The chemical problem at this site is that greasy and polar groups sit side by side. The target, a MobA-like NTP transferase domain-containing protein from Clostridium, presents isoleucines, a leucine and aromatic rings among amides, hydroxyls and charges. A binder, here a nanobody, has to cover the nonpolar surface without leaving buried polar groups unpaired.

Target sequence: MKTSVIILAAGQGKRMGTVKQLLPWGDTTVLGQSITCYNDINIDKLIIVVGYKADLIKEIFSQYKITWAYNEDFAGDMASSFKKGFEKIDNDTEVLYLALGDTPAIKAETLQLMESVYDKNRYKIIIPMVNGRKGHPVLFSKDIFKDLEMVGRNYNLKDVIKNHDDEVYYLQVEDENIIYDIDTIEEYETLLRKNNL

Starting nanobody: QVKLEESGGGLVQAGRSLRLSCAASEHLSSFLSMGWFRQAPGKERESVAVIRFLFRDTSYADSVKGRFTISRDNAKKTLYLQMNSLKPEDTAVYYCAAGRVPPTEWASWGQGTQVTVSS

In silico complex, binder last:
């Protein structure tokens, strides 16, 4: 199956005062680690949506086969970044993972489970859940790509999911990291400690 | 620090096969790339085979294409190099390497294993 990943990494991280995508994570960066969890699933294209400090991020990752999308409105909402990333998918794409660039601790086993569940049942939307909370990444099948094309200022990703409410599979996982993003220095430091870093 | 340990080298007649192993101290999925390099006496170290995990992208030096195959076993945390139809020109110390994004692509190296191919 032709599979693409969109990683949303355009945000400035204003509450952190730095380029959060490039914060250290062991011997890599937050963004670098957020990429590596996809190593054990089959993907054909990685799209990273950048905005704040885009040239710096692209330079640091220049040796890797990444399709870059640029969101000039990086102070805007998630929908504007998603739209820029979605424009980069191939016409024959069958599966799309929508991921955040500030979720470095997601376990590879979680992604392998999502892949296996899709292979078995071909759900239109798969959303991982832990302790009653919805997380990332979200899997979209090609069956809903026409609705995803409509995403913009007046129709967001929550509207797409609501529109297909009876076709969403909520996948129960034990990986708490699907709900932890990094918005503050305190969150970053907490997550480092949880991962013995 | 990740530790990489090569094994499987030795003396072998031309035309025969060897399989090199590289045991890692971490799950292989924690790296973006791994590879095999070799250095013959008096020559610079050269890339032999590289796997970039994200797209299952493999590449080989022209001199080994069709004869060598890189592969992995995630459960055993082991990278392999299957070397078929060995030639005397393949005689070298073979090194396993692993890398993450950034600061360098090849940040970790094994100690090397000697492969000697006799006529």
């Amino acid at each position: 199956m032709k599979t693409s990943v969109i990683i949303l990494a355009a945000g400035q991280g204003k509450r952190m005062g730095t380029v959060k995508q490039l914060l250290p994570w062991g011997d890599t960066t937050v963004l670098g680690q957020s990429i590596t969890c996809y190593n054990d699933i089959n993907i054909d294209k990685l799209i990273i949506v950048v905005g704040y400090k885009a040239d710096l991020i692209k330079e640091i990752f220049s040796q890797y086969k990444i399709t870059w999308a640029y969101n000039e409105d990086f102070a805007g909402d998630m929908a504007s970044s998603f739209k820029k990333g979605f424009e980069k998918i191939d016409n024959d794409t069958e599966v799309l993972y929508l991921a955040l660039g500030d979720t470095p601790a997601i376990k590879a086993e979680t992604l392998q489970l999502m892949e296996s569940v899709y292979d078995k049942n071909r759900y239109k939307i798969i959303i991982p859940m832990v302790n009653g909370r919805k997380g990332h990444p979200v899997l979209f099948s090609k069956d809903i790509f026409k609705d995803l094309e409509m995403v913009g200022r007046n129709y967001n990703l929550k509207d797409v999911i609501k529109n297909h409410d009876d076709e969403v599979y909520y996948l129960q996982v034990e990986d708490e990291n699907i709900i932890y993003d990094i918005d503050t220095i305190e969150e970053y430091e907490t997550l480092l400690r949880k991962n013995n870093l | 620090q990740v530790k990489l340990e090569e094994s499987g080298g030795g003396l072998v007649q031309a035309g025969r096969s060897l399989r090199l192993s590289c045991a890692a101290s971490e799950h292989l999925s924690s790296f973006l790339s791994m590879g095999w390099f070799r250095q013959a006496p008096g020559k610079e170290r050269e890339s032999v085979a590289v796997i970039r995990f994200l797209f299952r992208d493999t590449s080989y030096a022209d001199s080994v294409k069709g004869r060598f195959t890189i592969s992995r076993d995630n459960a055993k945390k082991t990278l392999y190099l299957q070397m078929n139809s060995l030639k005397p020109e393949d005689t070298a110390v073979y090194y396993c390497a692993a890398g993450r994004v950034p600061p360098t692509e090849w940040a970790s190296w094994g100690q090397g294993t000697q492969v000697t191919v006799s006529s």

All structures and binding changes here are computed, and none has been checked by measurement. Numbering runs sequentially along each chain, not by an antibody scheme.

At the start, the binder's CDR1 lies against target helix residues T36, N39 and D40. CDR2 covers the patch around target I43 and L46, while CDR3 reaches target D27, T28, I60 and F61. Each round is built on and compared with the best design so far, which I call the reference.

## Round 1: R56S

Make the R56S swap, and predicted binding improves. In CDR2, R56 hydrogen-bonds to target N42, whereas serine has no lasting partner. Elsewhere, binder R52 gains contact with target Y64, while binder F53 and L54 ease away from target N39 and I35, respectively. These contacts don't clearly explain the gain. R56S carries forward.

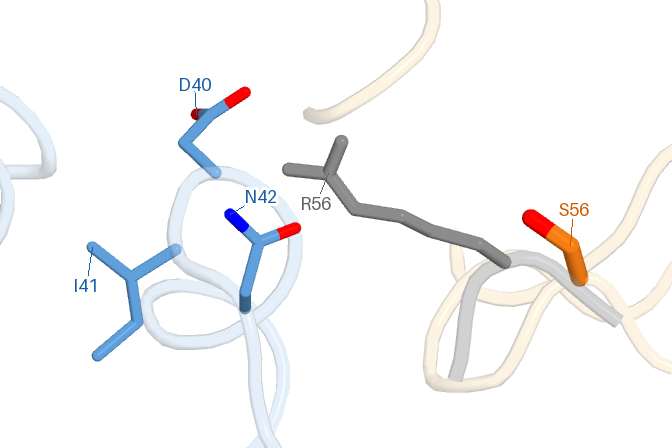
R56S near target D40, I41 and N42, with the old side chain gray, the new one orange and target residues blue. Only one of the repeated predictions is pictured each time, with dashes for its possible hydrogen bonds; the text goes by what most predictions agree on, which may be fewer bonds.

## Round 2: R52Y/F55W

Of the reference and the R52Y/F55W variant, the better predicted binder is the reference, by far. In its CDR2, R52 hydrogen-bonds to target Q63, and F55 rests against target I43 through L46 and K65. The variant cannot be placed reliably, so its contacts are unknown. The bulky new rings may not fit, but either swap could be responsible.

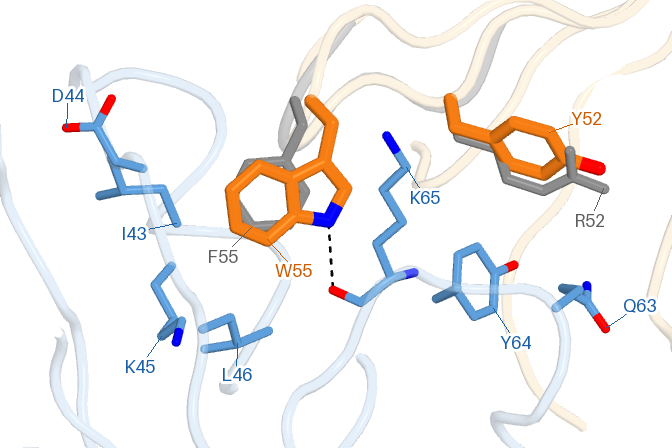
R52Y/F55W beside target I43 through L46 and Q63 through K65.

## Round 3: S33M/F55N

With S33M/F55N in place, the binder is predicted to fall far short of the reference. CDR1's S33 only grazes target Y64, and the variant has no dependable binding geometry. Asparagine probably covers target I43 and L46 less well than F55's ring, though methionine could also crowd the interface.

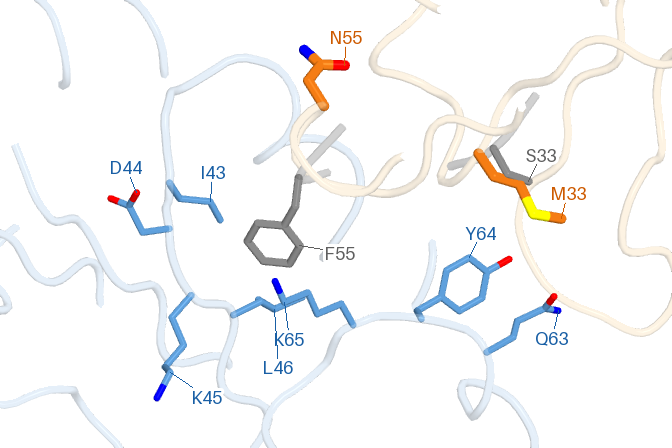
S33M/F55N with target I43, L46, Y64 and their neighbours.

## Round 4: F55D/V101W

If F55D/V101W were made, binding would be expected to suffer badly. CDR3's V101 touches target F61 and Y64 in the reference, and the variant's position is unresolved. Aspartate would bring a charge to a partly greasy patch beside target D44, and tryptophan needs much more room than valine. Either could account for the loss.

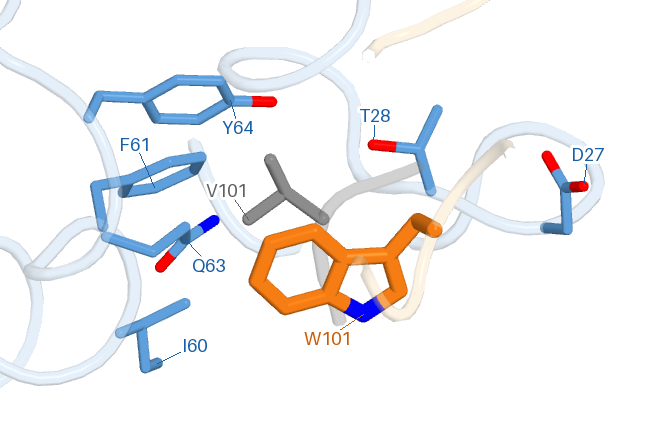
V101W among target D27, T28, I60, F61, Q63 and Y64.

## Round 5: S29Q/E105D

Between the reference and S29Q/E105D, neither is clearly the better predicted binder. In CDR1, Q29 keeps the backbone hydrogen bond to target N39 but trades serine's bond to target D40 for contact with both residues. In CDR3, the shorter D105 loses glutamate's hydrogen bond to target Q63. The lost bonds look dispensable, unless the effects cancel. The reference stays.

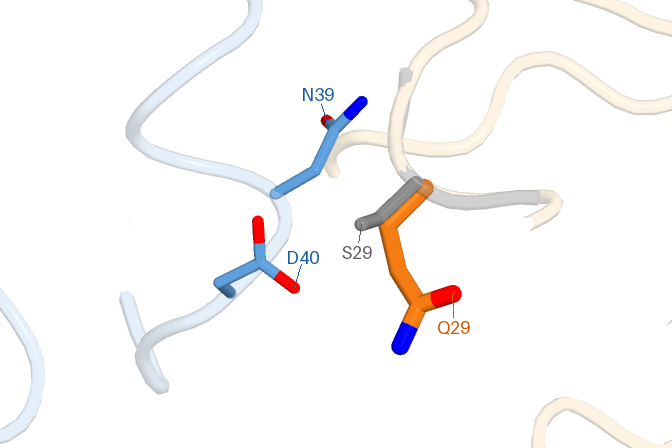
S29Q next to target N39 and D40.

## Round 6: H27K/R52M

Carrying H27K/R52M, the binder roughly matches the reference in predicted binding. CDR1's H27 has no regular partner, while K27 forms a salt bridge with target E109. M52 stays against target Y64 but gives up arginine's hydrogen bonds to target Q63. Binder D57 gains a salt bridge with target K65, and binder F53 and L54 recover their starting contacts. Gains may offset losses, and neither swap is kept.

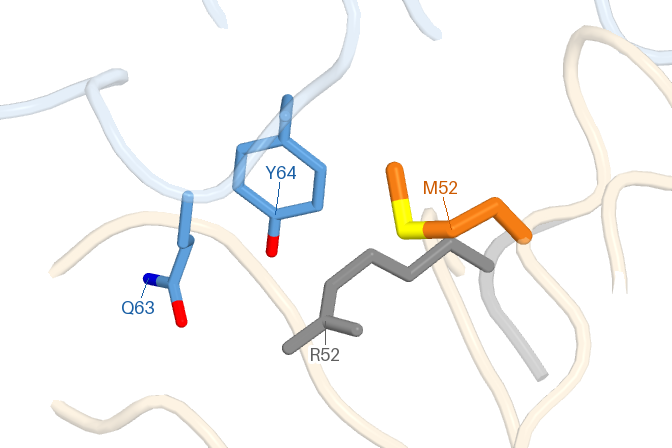
R52M beside target Q63 and Y64.

## Round 7: S30L/L32Y

Introduce S30L/L32Y, and modelled binding drops sharply. In the reference's CDR1, S30 skims target T36 and L32 nestles against target T36 and Y64. No trustworthy arrangement emerges for the variant. Both swaps add bulk, so my inference is that room beside this helix is limited.

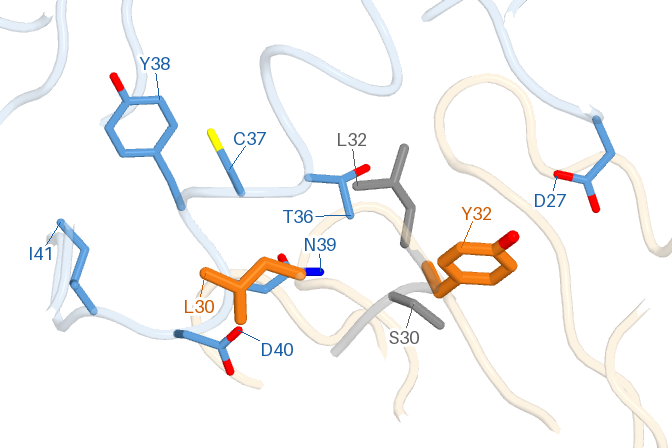
S30L/L32Y laid onto the earlier design's pose, near target D27 and T36 through I41.

## Round 8: L54I/E105W

Set L54I/E105W against the reference, and the prediction strongly favors the reference. There, CDR2's L54 meets target Y38, I43 and L46, and E105 hydrogen-bonds to target Q63. The variant's placement is too uncertain to read. Isoleucine branches closer to the backbone and may fit poorly, or tryptophan may disrupt the polar contact.

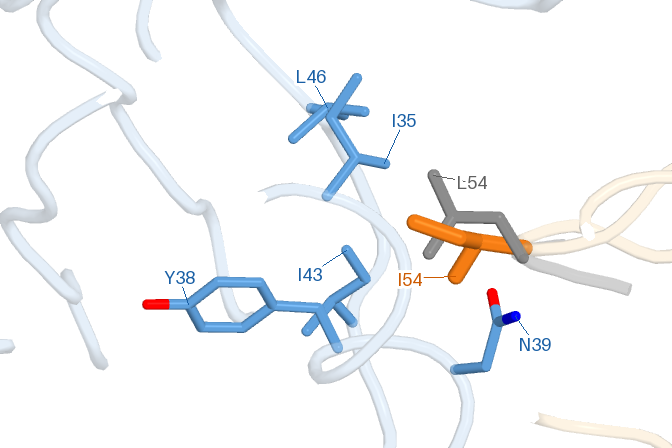
L54I among target I35, Y38, N39, I43 and L46.

## Round 9: P103L

With P103L in place, the binder is predicted to underperform the reference. CDR3's P103 only brushes target D27, whereas leucine reaches target I60. Contact with target Y64 also passes from binder V101 to P102. In this setting, releasing proline's backbone constraint may cost more than the new hydrophobic contact returns.

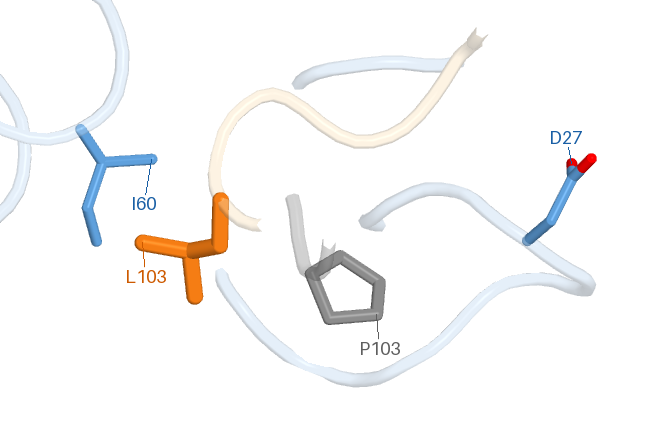
P103L with target D27 and I60.

## Round 10: R52S/D57R

Were R52S/D57R made, predicted binding would be severely compromised. The variant has no convincing docked position. Serine is probably too short to replace R52 against target Q63 and Y64. Binder D57 lightly touches target K65, so arginine there could also bring like charges together.

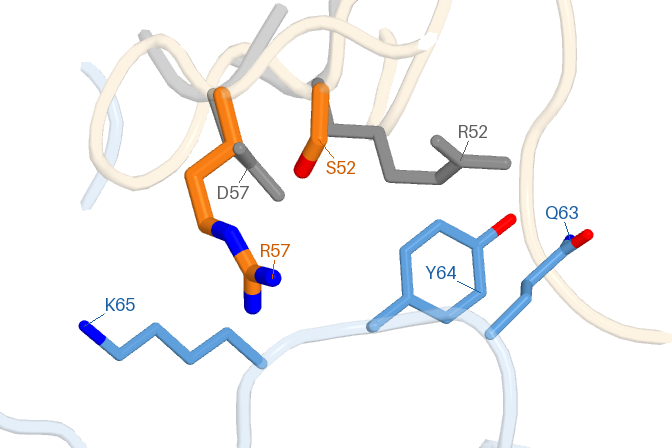
R52S/D57R facing target Q63, Y64 and K65.

## Round 11: L54K/D57A

Of L54K/D57A and the reference, the reference is expected to bind far better. The variant's contacts cannot be assigned. Lysine would put a charge where L54 meets the nonpolar target I43 and L46, and alanine removes an acid near target K65. Burying a charge is generally costly, but this pair doesn't isolate that effect.

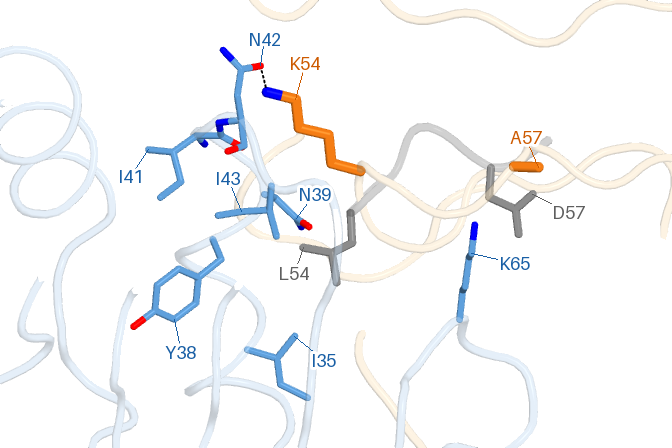
L54K/D57A near target I35, Y38, I43 and K65.

## Round 12: S29H/F55Y

With S29H/F55Y, the binder trails the reference by a wide predicted margin and settles into no reliable orientation. Histidine may fit poorly where S29 bonds to target N39 and D40, although glutamine appears tolerated there. Tyrosine adds a hydroxyl that may lack a partner near target I43 and L46.

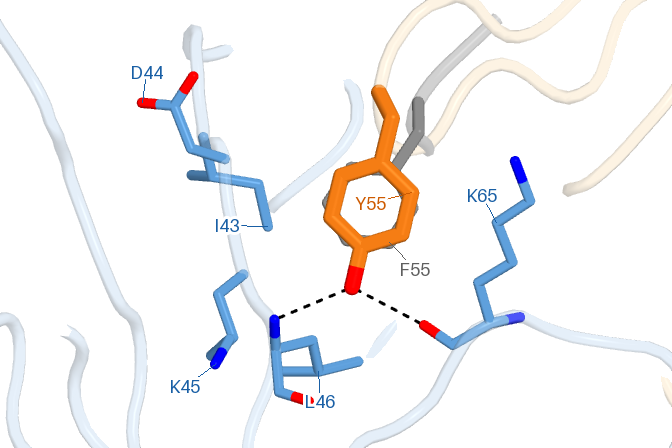
F55Y against target I43 through L46 and K65.

## Round 13: M34L/F53V

If M34L/F53V were made, binding would be expected to improve. In CDR2, F53 only grazes target N39, while V53 sits against it. Binder L54 also gains contact with N39, and binder V101 loses target Y64. CDR1 position 34 has no persistent target contact with either side chain, so any effect is probably indirect. The credit can't be divided, and both swaps enter the reference.

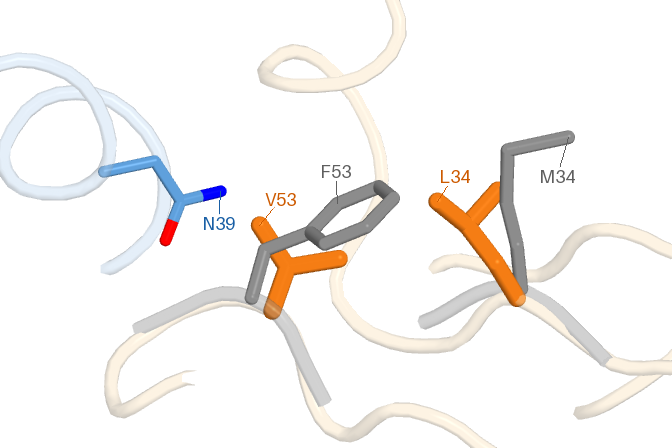
M34L/F53V with target N39.

## Round 14: V53F/V101S

Between the reference and V53F/V101S, the better predicted binder is the variant. In CDR3, V101 touches target T28 and F61, whereas S101 stays against T28 and hydrogen-bonds to it, a natural pairing of small polar residues.

The restored F53 leaves valine's place at target N39 for target I35, Y38, I43 and L46, while still touching N39, and forms a backbone-to-backbone hydrogen bond with target K65. Binder L54 withdraws from target Y38 and N39, and binder F55 picks up N39. CDR2 appears to have reseated, with F53 now on the hydrophobic patch. Either change could supply the gain, and both carry forward.

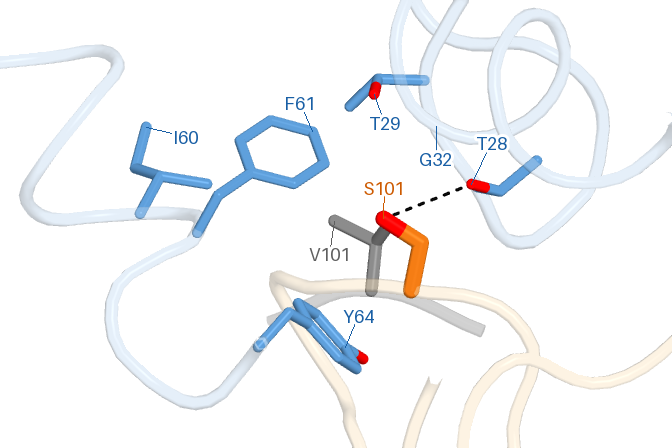
V101S among target T28, T29, G32, I60, F61 and Y64.

## Round 15: S30T/P103L

With S30T/P103L in place, the binder is predicted to outperform the reference. T30, like serine, only skims target T36. P103 has no stable partner here, but L103 lies against target T29 and I60. Binder P102 gains target T29 and a backbone hydrogen bond to target Q63, while binder S33 loses its bond to target Y64 and binder F53 loses target Y38.

P103L alone is unfavorable in round 9. The changed surroundings, including S101, may now suit leucine, or S30T may contribute. Both swaps are kept.

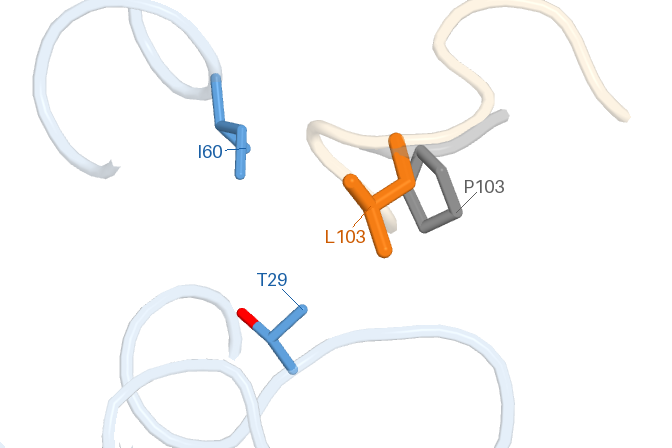
P103L beside target T29 and I60.

## Round 16: L54V/P102S

Make L54V/P102S, and computed binding weakens greatly. V54 keeps leucine's contact with target I43 and adds target Y38. S102 loses proline's contact with target T29 but adds target Y64 and a hydrogen bond to the backbone of target I60. Binder S33 regains its bond to Y64, and binder L32 loses target T36. The contacts don't explain so large a drop, though lost proline rigidity might. The reference stays.

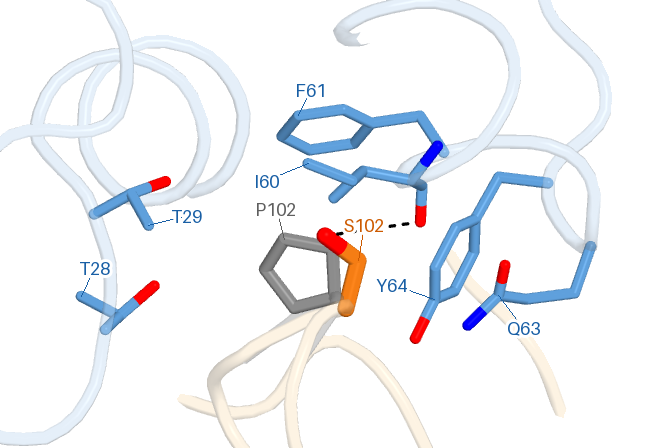
P102S among target T28, T29, I60, F61, Q63 and Y64.

## Round 17: S101W

Of the reference and S101W, the reference is by far the better predicted binder. S101 touches target T28, whereas tryptophan spreads across target D27 through T29 and forms a backbone hydrogen bond with D27. Binder S33 gains a bond to target Y64, but binder P102 and L103 both lose target T29. The large ring seems to make its contacts by displacing its neighbours.

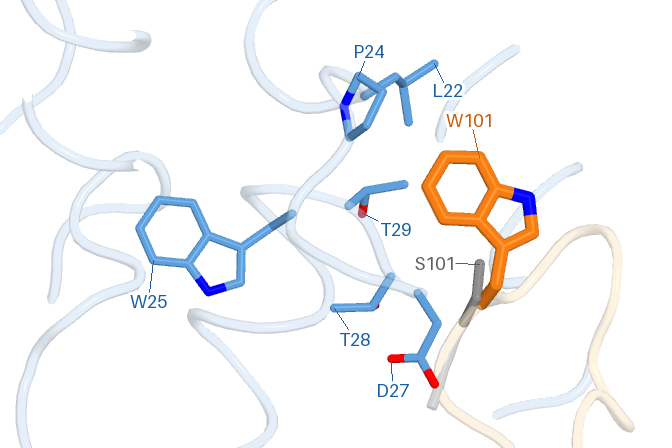
S101W near target L22, P24, W25 and D27 through T29.

## What this target wants

The best design overall comes from round 15. It carries S30T/M34L/R56S/V101S/P103L, has a confidently modelled interface, and is predicted to bind far better than the start.

Final sequence: QVKLEESGGGLVQAGRSLRLSCAASEHLSTFLSLGWFRQAPGKERESVAVIRFLFSDTSYADSVKGRFTISRDNAKKTLYLQMNSLKPEDTAVYYCAAGRSPLTEWASWGQGTQVTVSS

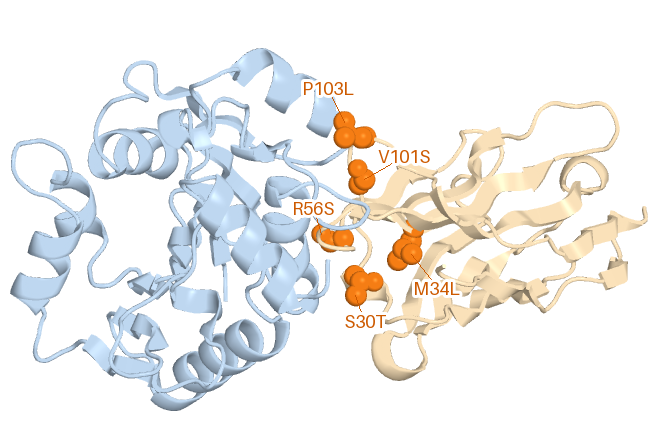
The whole final complex, with the target pale blue, the binder pale orange and side chains that differ from the start as orange spheres.

The predictions favor a hydrophobic CDR2 tip, with F53 on target I35 and L46, L54 on target I43, and F55 against target N39. Every variant replacing L54 or F55 fares much worse, even with similar side chains. Each includes a second swap, however, and the F55 swaps all precede the loop's apparent reseating.

In CDR3, they favor R100's positive charge opposite target D27, a small residue such as S101 beside target T28, and nonpolar P102 and L103 over target T29 and I60. That leucine is favored only alongside the other retained swaps. In CDR1, the favored design has backbone hydrogen bonds from S29 and F31 to target N39, a small side chain at position 30, and L32 against target T36 and Y64.

Binder positions 29, 52 and 105 appear to tolerate some change, and position 56 does better with serine than arginine. The predictions argue against tryptophan at binder position 101 and, less directly, against charges at 54 or 55, much added bulk at 30 and 32, and giving up P102.